# Editing an antibody Fv against a PTS EIIB domain

A leucine, flanked by a glycine and a lysine in a short loop between two helices, marks this site on a PTS EIIB type-2 domain-containing protein from Bacillota. The binder is an antibody Fv, with VH and VL each numbered sequentially. All structures and outcomes here are computed predictions, unverified by measurement.

Target sequence: MAQKRILCACGTGIATSTVVANKVRQLCKDNGIDATVDTCKVTEAAQRAVAIKADLIVGSTQVPGDTKGIPIVIGMAFLSGLKLPETKEKILEILKK

Starting design: VH: QVQLQESGAELVRPGASVKLSCKASGYTFTSDIINWVKQRPGQGLEWIGNIILIYDEINYNQKFKDKATLTVDKSSNTAYIQLSSPTSEDSAVYYCTRLHEAFYYWGQGTTLTVSA VL: DIQLTQSPALMSASPGEKVTMTCSASSSIENLYWYQQKPRSSPKPWIYLTSYLTSGVPARFSGSGSGTSYSLTISSMEAEDAATYYCQQNYRLPPTFGGGTKLELK

Structure prediction before any mutation:
Amino acid sequence: MAQKRILCACGTGIATSTVVANKVRQLCKDNGIDATVDTCKVTEAAQRAVAIKADLIVGSTQVPGDTKGIPIVIGMAFLSGLKLPETKEKILEILKK
Amino acid sequence: QVQLQESGAELVRPGASVKLSCKASGYTFTSDIINWVKQRPGQGLEWIGNIILIYDEINYNQKFKDKATLTVDKSSNTAYIQLSSPTSEDSAVYYCTRLHEAFYYWGQGTTLTVSA
Amino acid sequence: DIQLTQSPALMSASPGEKVTMTCSASSSIENLYWYQQKPRSSPKPWIYLTSYLTSGVPARFSGSGSGTSYSLTISSMEAEDAATYYCQQNYRLPPTFGGGTKLELK
């Protein structure tokens, strides 16, 4: 019911964060989660996540700065395939709370 | 520009432990996955193991668990693979690879020859 | 371990021909990765996430597939495409590679 706000952050380029964002959108759709997914660079992620009151940050690398308790998941798995099932489970656990 | 520089070719006798290195430049090891891959003629590519730096985690292919030891020196941006008790089956090209986001960066390969 | 079987092991194509090679997984995976390797060179990342071309890869290349069945296609063979192509999965540890498809210019 409640719409979730997800921020995908990338360390090197907006194109890879767009790929991750699309994968996260599909994960949410497949699990009946109503979500908006935005992208940014990892250096902006903490500030932007606080400003939009994000429910989750999915970062391709470590996210610097104080996220004020907003959960962070490392989403490199969406690009590499490595640990993908575990990454999806973690995201769903956070979003279904 | 990210570059991986592997150590030079090695010729070793059977049983003489050997340690190969892979130094990254233009980038600091912080959140990378560092892989080691073996290639022999006719054998294709075999994954040996990795170090997942963000989780401080090391994974081995079971085939290589008693053969290879992976380490990293973060202060020098250098990853290492040590091969114990080398035999002729260990003669191969060893690649280090760095997975950063969607892109794999490959070293040039180190040829190891284990002689009689 | 997830085994990847590439077919054919060896193939030839004339300039302009369409080329298709396959990679079959022993159990379902979500995505496949492809590498191109020429003699005396390290493998080069070619296709990631099944269908995305690595930067600098010509648009004549494409990848597709799902589950256990994947393919790499060259719409029109060029001389520089002669190489060995490897598939790879990262879905389950250990990551594994296929045995390769050697593509020769006819």

That leucine is Leu82. In the starting model, VH Ile33 and Ile52 rest against it, while VL Tyr33 and Asn90 hydrogen-bond to the target backbone just before it. VH Glu57 pairs with target Lys83, VL Glu30 pairs with Lys88, and VH Glu101 reaches a separate loop at Gly11 and Thr12. Each mutant is built on the best design so far, called the current lead, and compared with it.

## VH I33V and VH L99K

With VH I33V and L99K, the mutant likely ranks below the starting design as a binder. Ile33 in CDR-H1 lies against target Met76 and Leu82, and Leu99 in CDR-H3 against Ser80. The mutant has no reliable pose, so its contacts are unknown. Valine trims a nonpolar side chain and lysine brings a charge that is costly to bury, but their effects cannot be separated. Both edits are dropped.

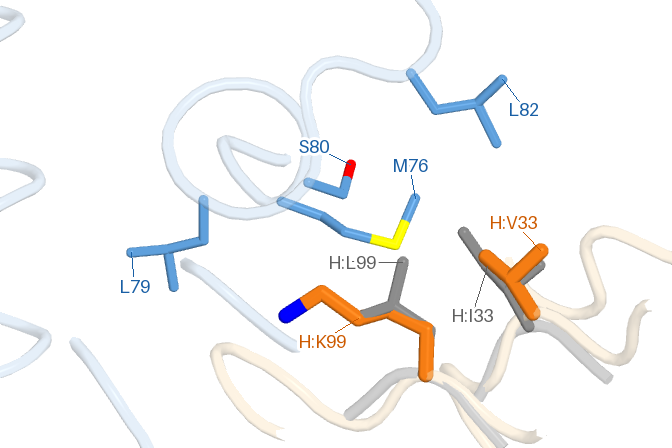
VH I33V and L99K near target Met76, Leu79, Ser80 and Leu82, with old side chains in gray, new ones in orange and target residues in blue. These views use one predicted model apiece and draw its polar contacts as dashes; a bond that most other predictions lack is treated as absent in the text.

## VL Y48W and VL P95S

For VL Y48W with P95S, the predicted outcome is a gain of affinity. Framework Tyr48 has no lasting contact with the target, whereas the larger tryptophan reaches Leu79, a suitable nonpolar partner for its ring. Position 95 in CDR-L3 stays out of contact as either proline or serine. The new packing is a plausible explanation, although an indirect effect of the serine is also possible. Both edits enter the current lead.

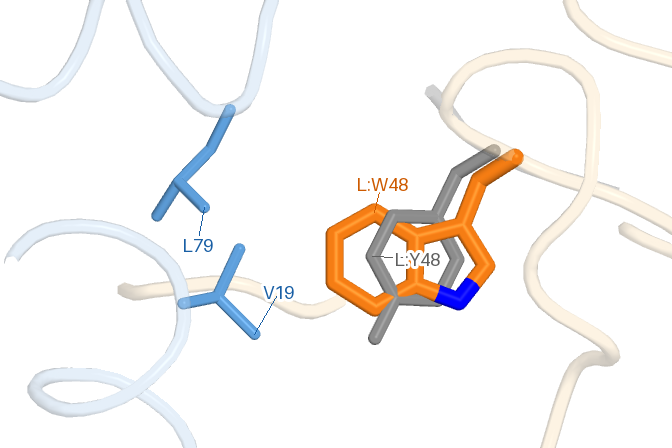
VL Y48W beside target Val19 and Leu79.

## VH I33A and VH A102Q

Should VH I33A and A102Q be made, recognition of the target is expected to continue largely unaltered. Ala33 gives up Met76 and only grazes Leu82. In CDR-H3, Gln102 trades alanine's contact with Leu79 for a hydrogen bond to Thr16. VH Glu101 also adds contacts with Thr12 and Ser60, and VL Tyr91 with Leu84, so gains may offset losses.

Since alanine is tolerated here, lost bulk at VH 33 seems an unlikely sole cause of the earlier I33V and L99K result. The current lead stays.

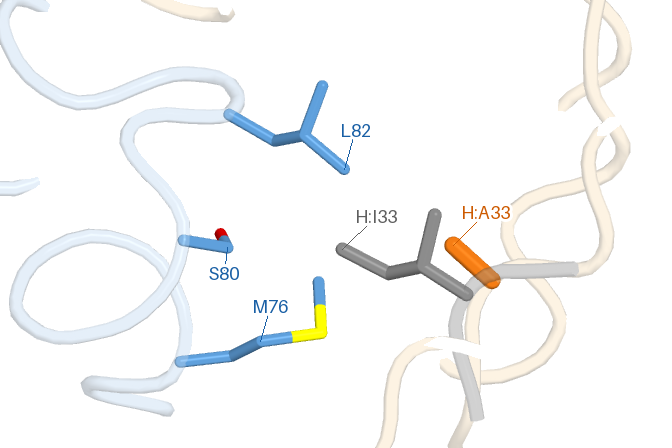
VH I33A with target Met76, Ser80 and Leu82.

## VH S31D and VL N90D

In silico, the affinity of the VH S31D and VL N90D mutant declines sharply relative to the current lead. Ser31 in CDR-H1 hydrogen-bonds to target Thr61. Asn90 in CDR-L3 bonds to the Ser80 backbone and fits against Gly81 and Leu82.

No dependable pose emerges for the mutant. Aspartate resembles asparagine in shape but cannot donate a hydrogen bond to a backbone carbonyl, and it also replaces serine's hydroxyl with a charge. Either change could be responsible, and neither is kept.

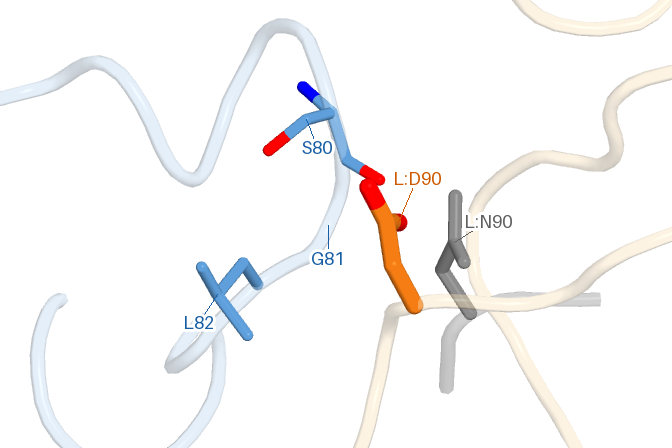
VL N90D with target Ser80, Gly81 and Leu82.

## VH F103I and VL W48Y

With VH F103I and VL W48Y, the mutant likely ranks alongside the current lead. Neither phenylalanine nor isoleucine at VH 103 holds a contact in this comparison. Restoring VL Tyr48 removes the packing on Leu79, while VH Glu101 picks up a hydrogen bond to Thr12 and contact with Thr16.

Those gains may compensate, or the tryptophan may matter less than it first appeared. The current lead retains Trp48 and Phe103.

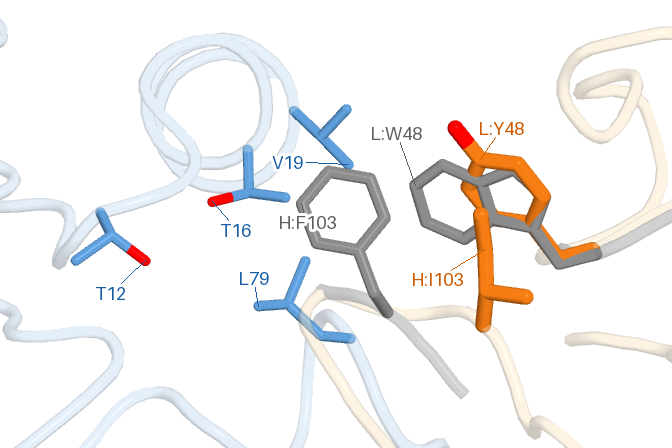
VL W48Y and VH F103I with target Thr12, Thr16, Val19 and Leu79.

## VH F103H, VL L49I and VL Y91W

The prediction for VH F103H with VL L49I and Y91W is essentially no change in affinity. His103 remains clear of the target, and Ile49 in CDR-L2 meets Leu79 just as leucine does. In CDR-L3, Tyr91 only brushes Gly81 and Pro85, whereas tryptophan settles on Leu84 and Pro85. That extra nonpolar contact brings no net benefit in this combination, and the edits are set aside.

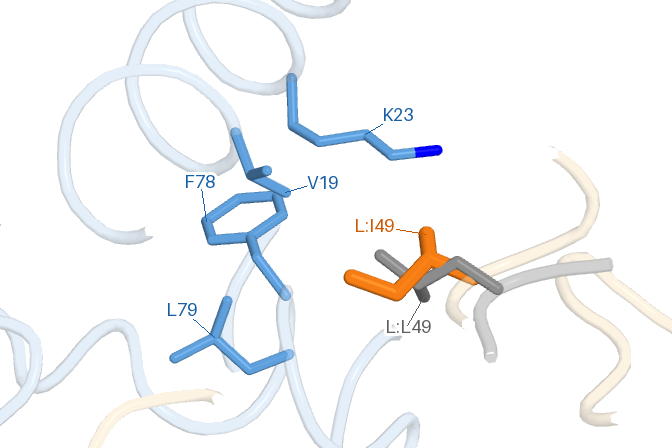
VL L49I with target Val19, Lys23, Phe78 and Leu79.

## VH S31A and VH I52G

Should VH S31A and I52G be made, recognition is predicted to deteriorate severely. Alanine lacks the hydroxyl with which Ser31 bonds to Thr61. Ile52 in CDR-H2 makes only a glancing contact with Lys83 in the current lead, but glycine removes the side chain entirely and may loosen the loop.

The mutant cannot be placed on the target with confidence. A lost hydrogen bond and a more flexible loop are both reasonable suspects, and both edits are discarded.

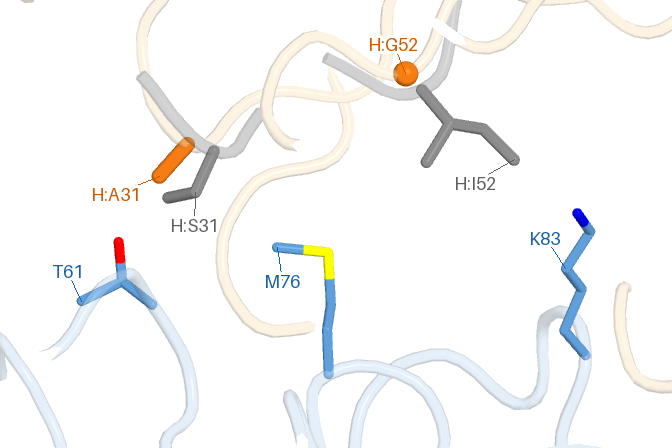
VH S31A and I52G with target Thr61, Met76 and Lys83.

## VH Y104S, VL E30D and VL L93V

In silico, the mutant carrying VH Y104S, VL E30D and VL L93V has an affinity on par with the current lead. The shorter Asp30 in CDR-L1 still touches Leu84 but loses the salt bridge to Lys88. VH Ser104 and VL Val93 give up faint contacts with Ser80 and Leu82, respectively. Meanwhile VH Glu101 gains contact with Ser60, and VH Phe103 with Thr12.

The Lys88 bridge thus appears dispensable here, perhaps because water competes for surface charges. None of these edits is carried forward.

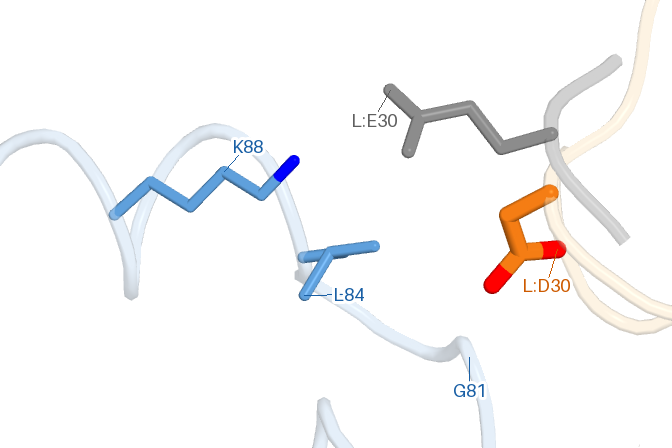
VL E30D with target Gly81, Leu84 and Lys88.

## VH I54A and VL L93I

With VH I54A and VL L93I, the mutant likely ranks below the current lead. Ile54 in CDR-H2 spans target Gln62 and Ile74, but alanine reaches only Ile74. VL Ile93 makes firmer contact with Leu82 than leucine does, and VH Ile52 closes on Lys83.

These additions do not rescue the mutant. Reduced nonpolar bulk at VH 54 may be the cost, though that edit is not tested alone. The current lead is unchanged.

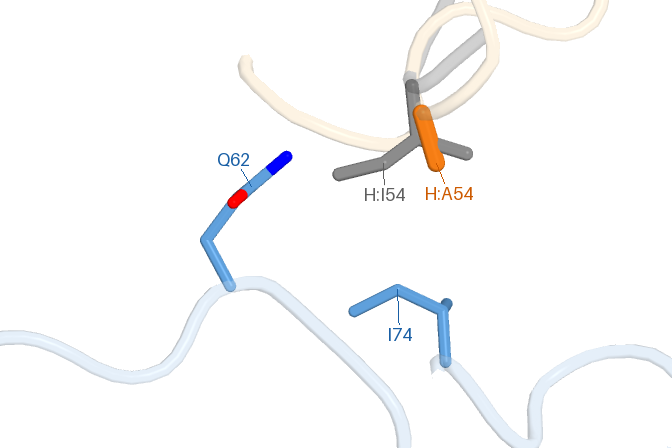
VH I54A beside target Gln62 and Ile74.

## VH Y55E and VL N90A

For VH Y55E with VL N90A, the predicted outcome is a large loss of affinity. Tyr55 in CDR-H2 lies against Lys83. Glutamate might seem a natural partner for lysine, but it sacrifices the ring and adds a negative charge close to VH Glu57. VL Ala90 cannot make asparagine's side-chain bond to the Ser80 backbone.

The model finds no convincing pose, and the edits are dropped. Both replacements of Asn90 remove its amide and accompany steep predicted losses, which suggests that the amide matters, although each comes with another edit.

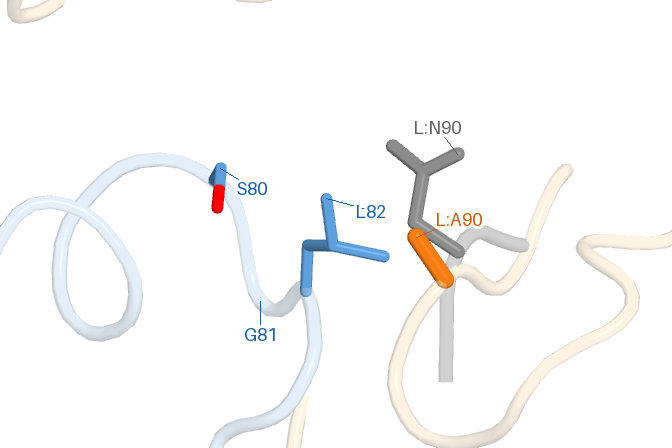
VL N90A with target Ser80, Gly81 and Leu82.

## VH N50L and VL E30Y

Should VH N50L and VL E30Y be made, recognition is expected to deteriorate. Asn50 in CDR-H2 just skims Leu82, while VL Glu30 touches Leu84 and pairs with Lys88. The mutant's pose is too uncertain to read.

The E30D mutant loses the same salt bridge without a net predicted penalty, so that loss alone is a weak explanation. Tyrosine's bulk or the loss of a polar group at VH 50 may contribute. Neither edit stays.

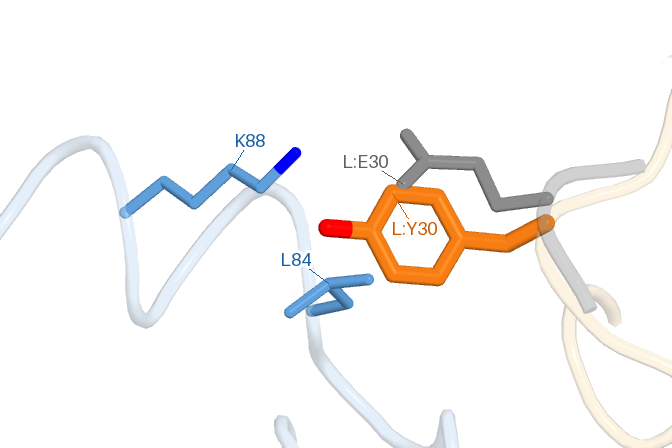
VL E30Y near target Leu84 and Lys88, with the mutant laid onto the earlier design's pose.

## VH H100S and VL Y33R

In silico, affinity improves over the current lead with VH H100S and VL Y33R. Position 100 in CDR-H3 makes no persistent contact before or after. In CDR-L1, Tyr33 rests on Ser80 and bonds to the backbone of Leu79 and Ser80, whereas arginine keeps only the Leu79 bond. VL Asn90 also loses its packing on Leu82.

Elsewhere, VH Ile52 gains Leu82, and VH Glu101 adds a hydrogen bond to Thr12 and contact with Thr16. Arginine is a good donor for exposed carbonyls near a helix end, and the smaller serine may let CDR-H3 settle differently. Both edits join the current lead, with the credit unresolved.

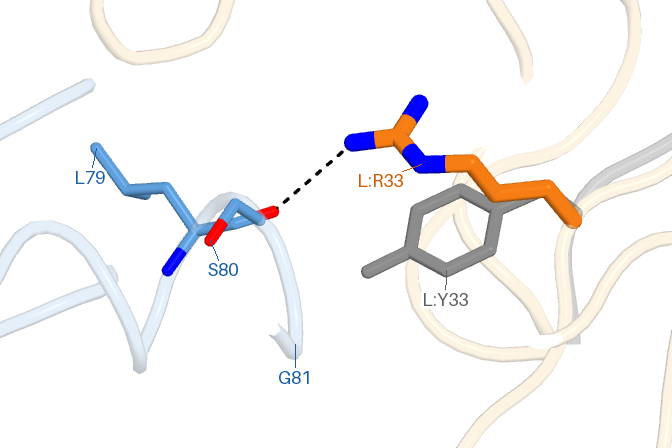
VL Y33R with target Leu79, Ser80 and Gly81.

## VL R33Y and VL R92Q

With VL R33Y and R92Q, the mutant likely ranks below the current lead. The restored tyrosine bonds to the backbone of Leu79, Ser80 and Gly81, and VL Asn90 gains contact with Gly81, while VH Glu101 loses Thr61. Position 92 in CDR-L3 stays off the target with either side chain.

More hydrogen bonds at VL 33 therefore do not ensure a better prediction. The result fits a preference for arginine there, but R92Q also removes a positive charge and could contribute. Both arginines remain.

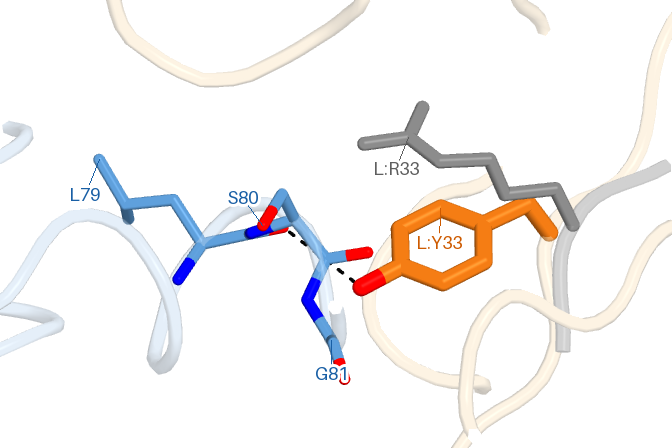
VL R33Y with target Leu79, Ser80 and Gly81.

## VH F103Y and VL Y52S

The predicted outcome of VH F103Y with VL Y52S is no appreciable change in affinity. Phe103 touches Thr12 in the current lead, and tyrosine does the same with no new bond from its hydroxyl. Ser52 in CDR-L2 gives up a marginal contact with Val19, and VL Asn90 gains Gly81. Both edited positions appear tolerant, and the current lead stands.

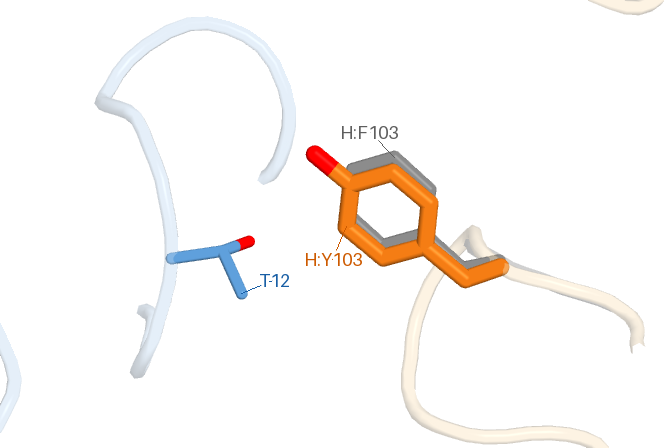
VH F103Y beside target Thr12.

## VH S31E and VH E57I

Should VH S31E and E57I be made, recognition is predicted to deteriorate sharply. Ser31 both touches and hydrogen-bonds to Thr61, a close fit that a long, charged glutamate may disturb. Isoleucine at 57 in CDR-H2 cannot form the salt bridge to Lys83.

No trustworthy pose results, and both edits are rejected. Aspartate, alanine and glutamate at VH 31 all accompany large predicted losses, pointing toward a need for serine's small hydroxyl, although none is tested alone.

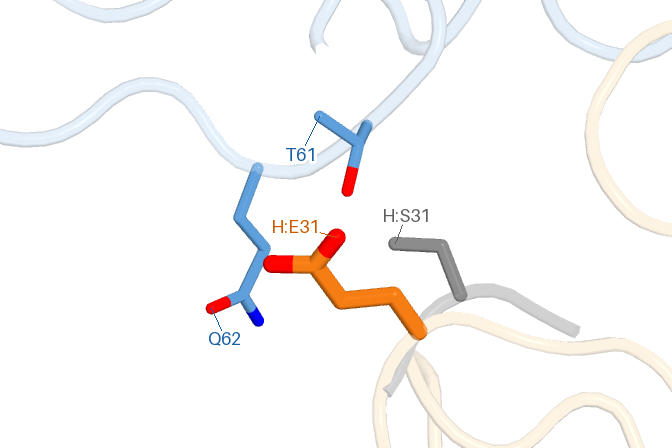
VH S31E with target Thr61 and Gln62.

## VH I33M, VH I52Y and VH Y104M

In silico, the VH I33M, I52Y and Y104M mutant improves on the current lead's affinity. Where Ile52 meets only Leu82, tyrosine covers Met76, Leu82 and Lys83 and hydrogen-bonds to Ser80. Met33 keeps Leu82 but releases Met76, and position 104 is out of contact before and after. Also in VH, Tyr55 gains Ile74, Leu99 gains Met76 and Glu101 gains Cys10, while Ile54 loses Gln62.

Tyr52 offers the most visible explanation, since its ring suits the nonpolar surface and its hydroxyl finds a partner. The methionines may help too, and all three edits are kept.

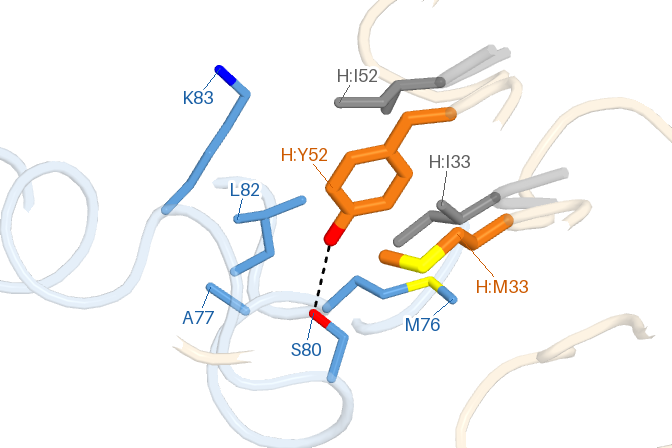
VH I52Y and I33M with target Met76, Ala77, Ser80, Leu82 and Lys83.

## The final design

This last mutant is the best overall, combining VH I33M, I52Y, H100S and Y104M with VL Y33R, Y48W and P95S. It is predicted to bind far better than the starting design, with moderate confidence in the modelled interface.

Final design: VH: QVQLQESGAELVRPGASVKLSCKASGYTFTSDMINWVKQRPGQGLEWIGNIYLIYDEINYNQKFKDKATLTVDKSSNTAYIQLSSPTSEDSAVYYCTRLSEAFMYWGQGTTLTVSA VL: DIQLTQSPALMSASPGEKVTMTCSASSSIENLRWYQQKPRSSPKPWIWLTSYLTSGVPARFSGSGSGTSYSLTISSMEAEDAATYYCQQNYRLPSTFGGGTKLELK

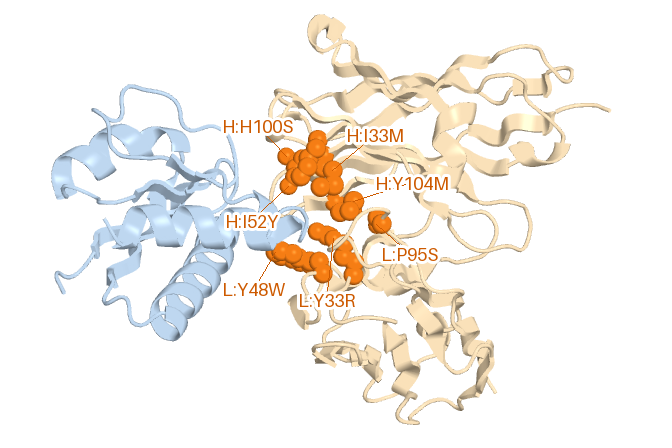
The final complex, with the target in pale blue, the binder in pale orange and side chains that differ from the start as orange spheres.

## What this target wants from a binder

The predictions favor nonpolar and aromatic cover across the target's Ile74, Met76, Leu79 and Leu82. VH Met33, Tyr52, Ile54, Tyr55 and Leu99 provide it along with VL Trp48 and Leu49, although tryptophan is not shown to be essential.

They also favor well-placed polar groups: donors at VL Arg33 and Asn90 for the backbone of Leu79 and Ser80, a small hydroxyl at VH Ser31 for Thr61, and a carboxylate at VH Glu57 for Lys83. VH Glu101 bonds to Gly11, Thr12 and Ser60 in the final model, but no mutant tests it. VH 103 and the salt bridge to Lys88 appear more forgiving.

Because the edits come in groups, the cautions are inferences. The predictions argue against replacing VH Ser31 or VL Asn90, stripping bulk from VH 52 or 54, removing the acid at VH 57, or putting a charge at VH 55 or 99. Added contacts are favored only when the whole design improves with them.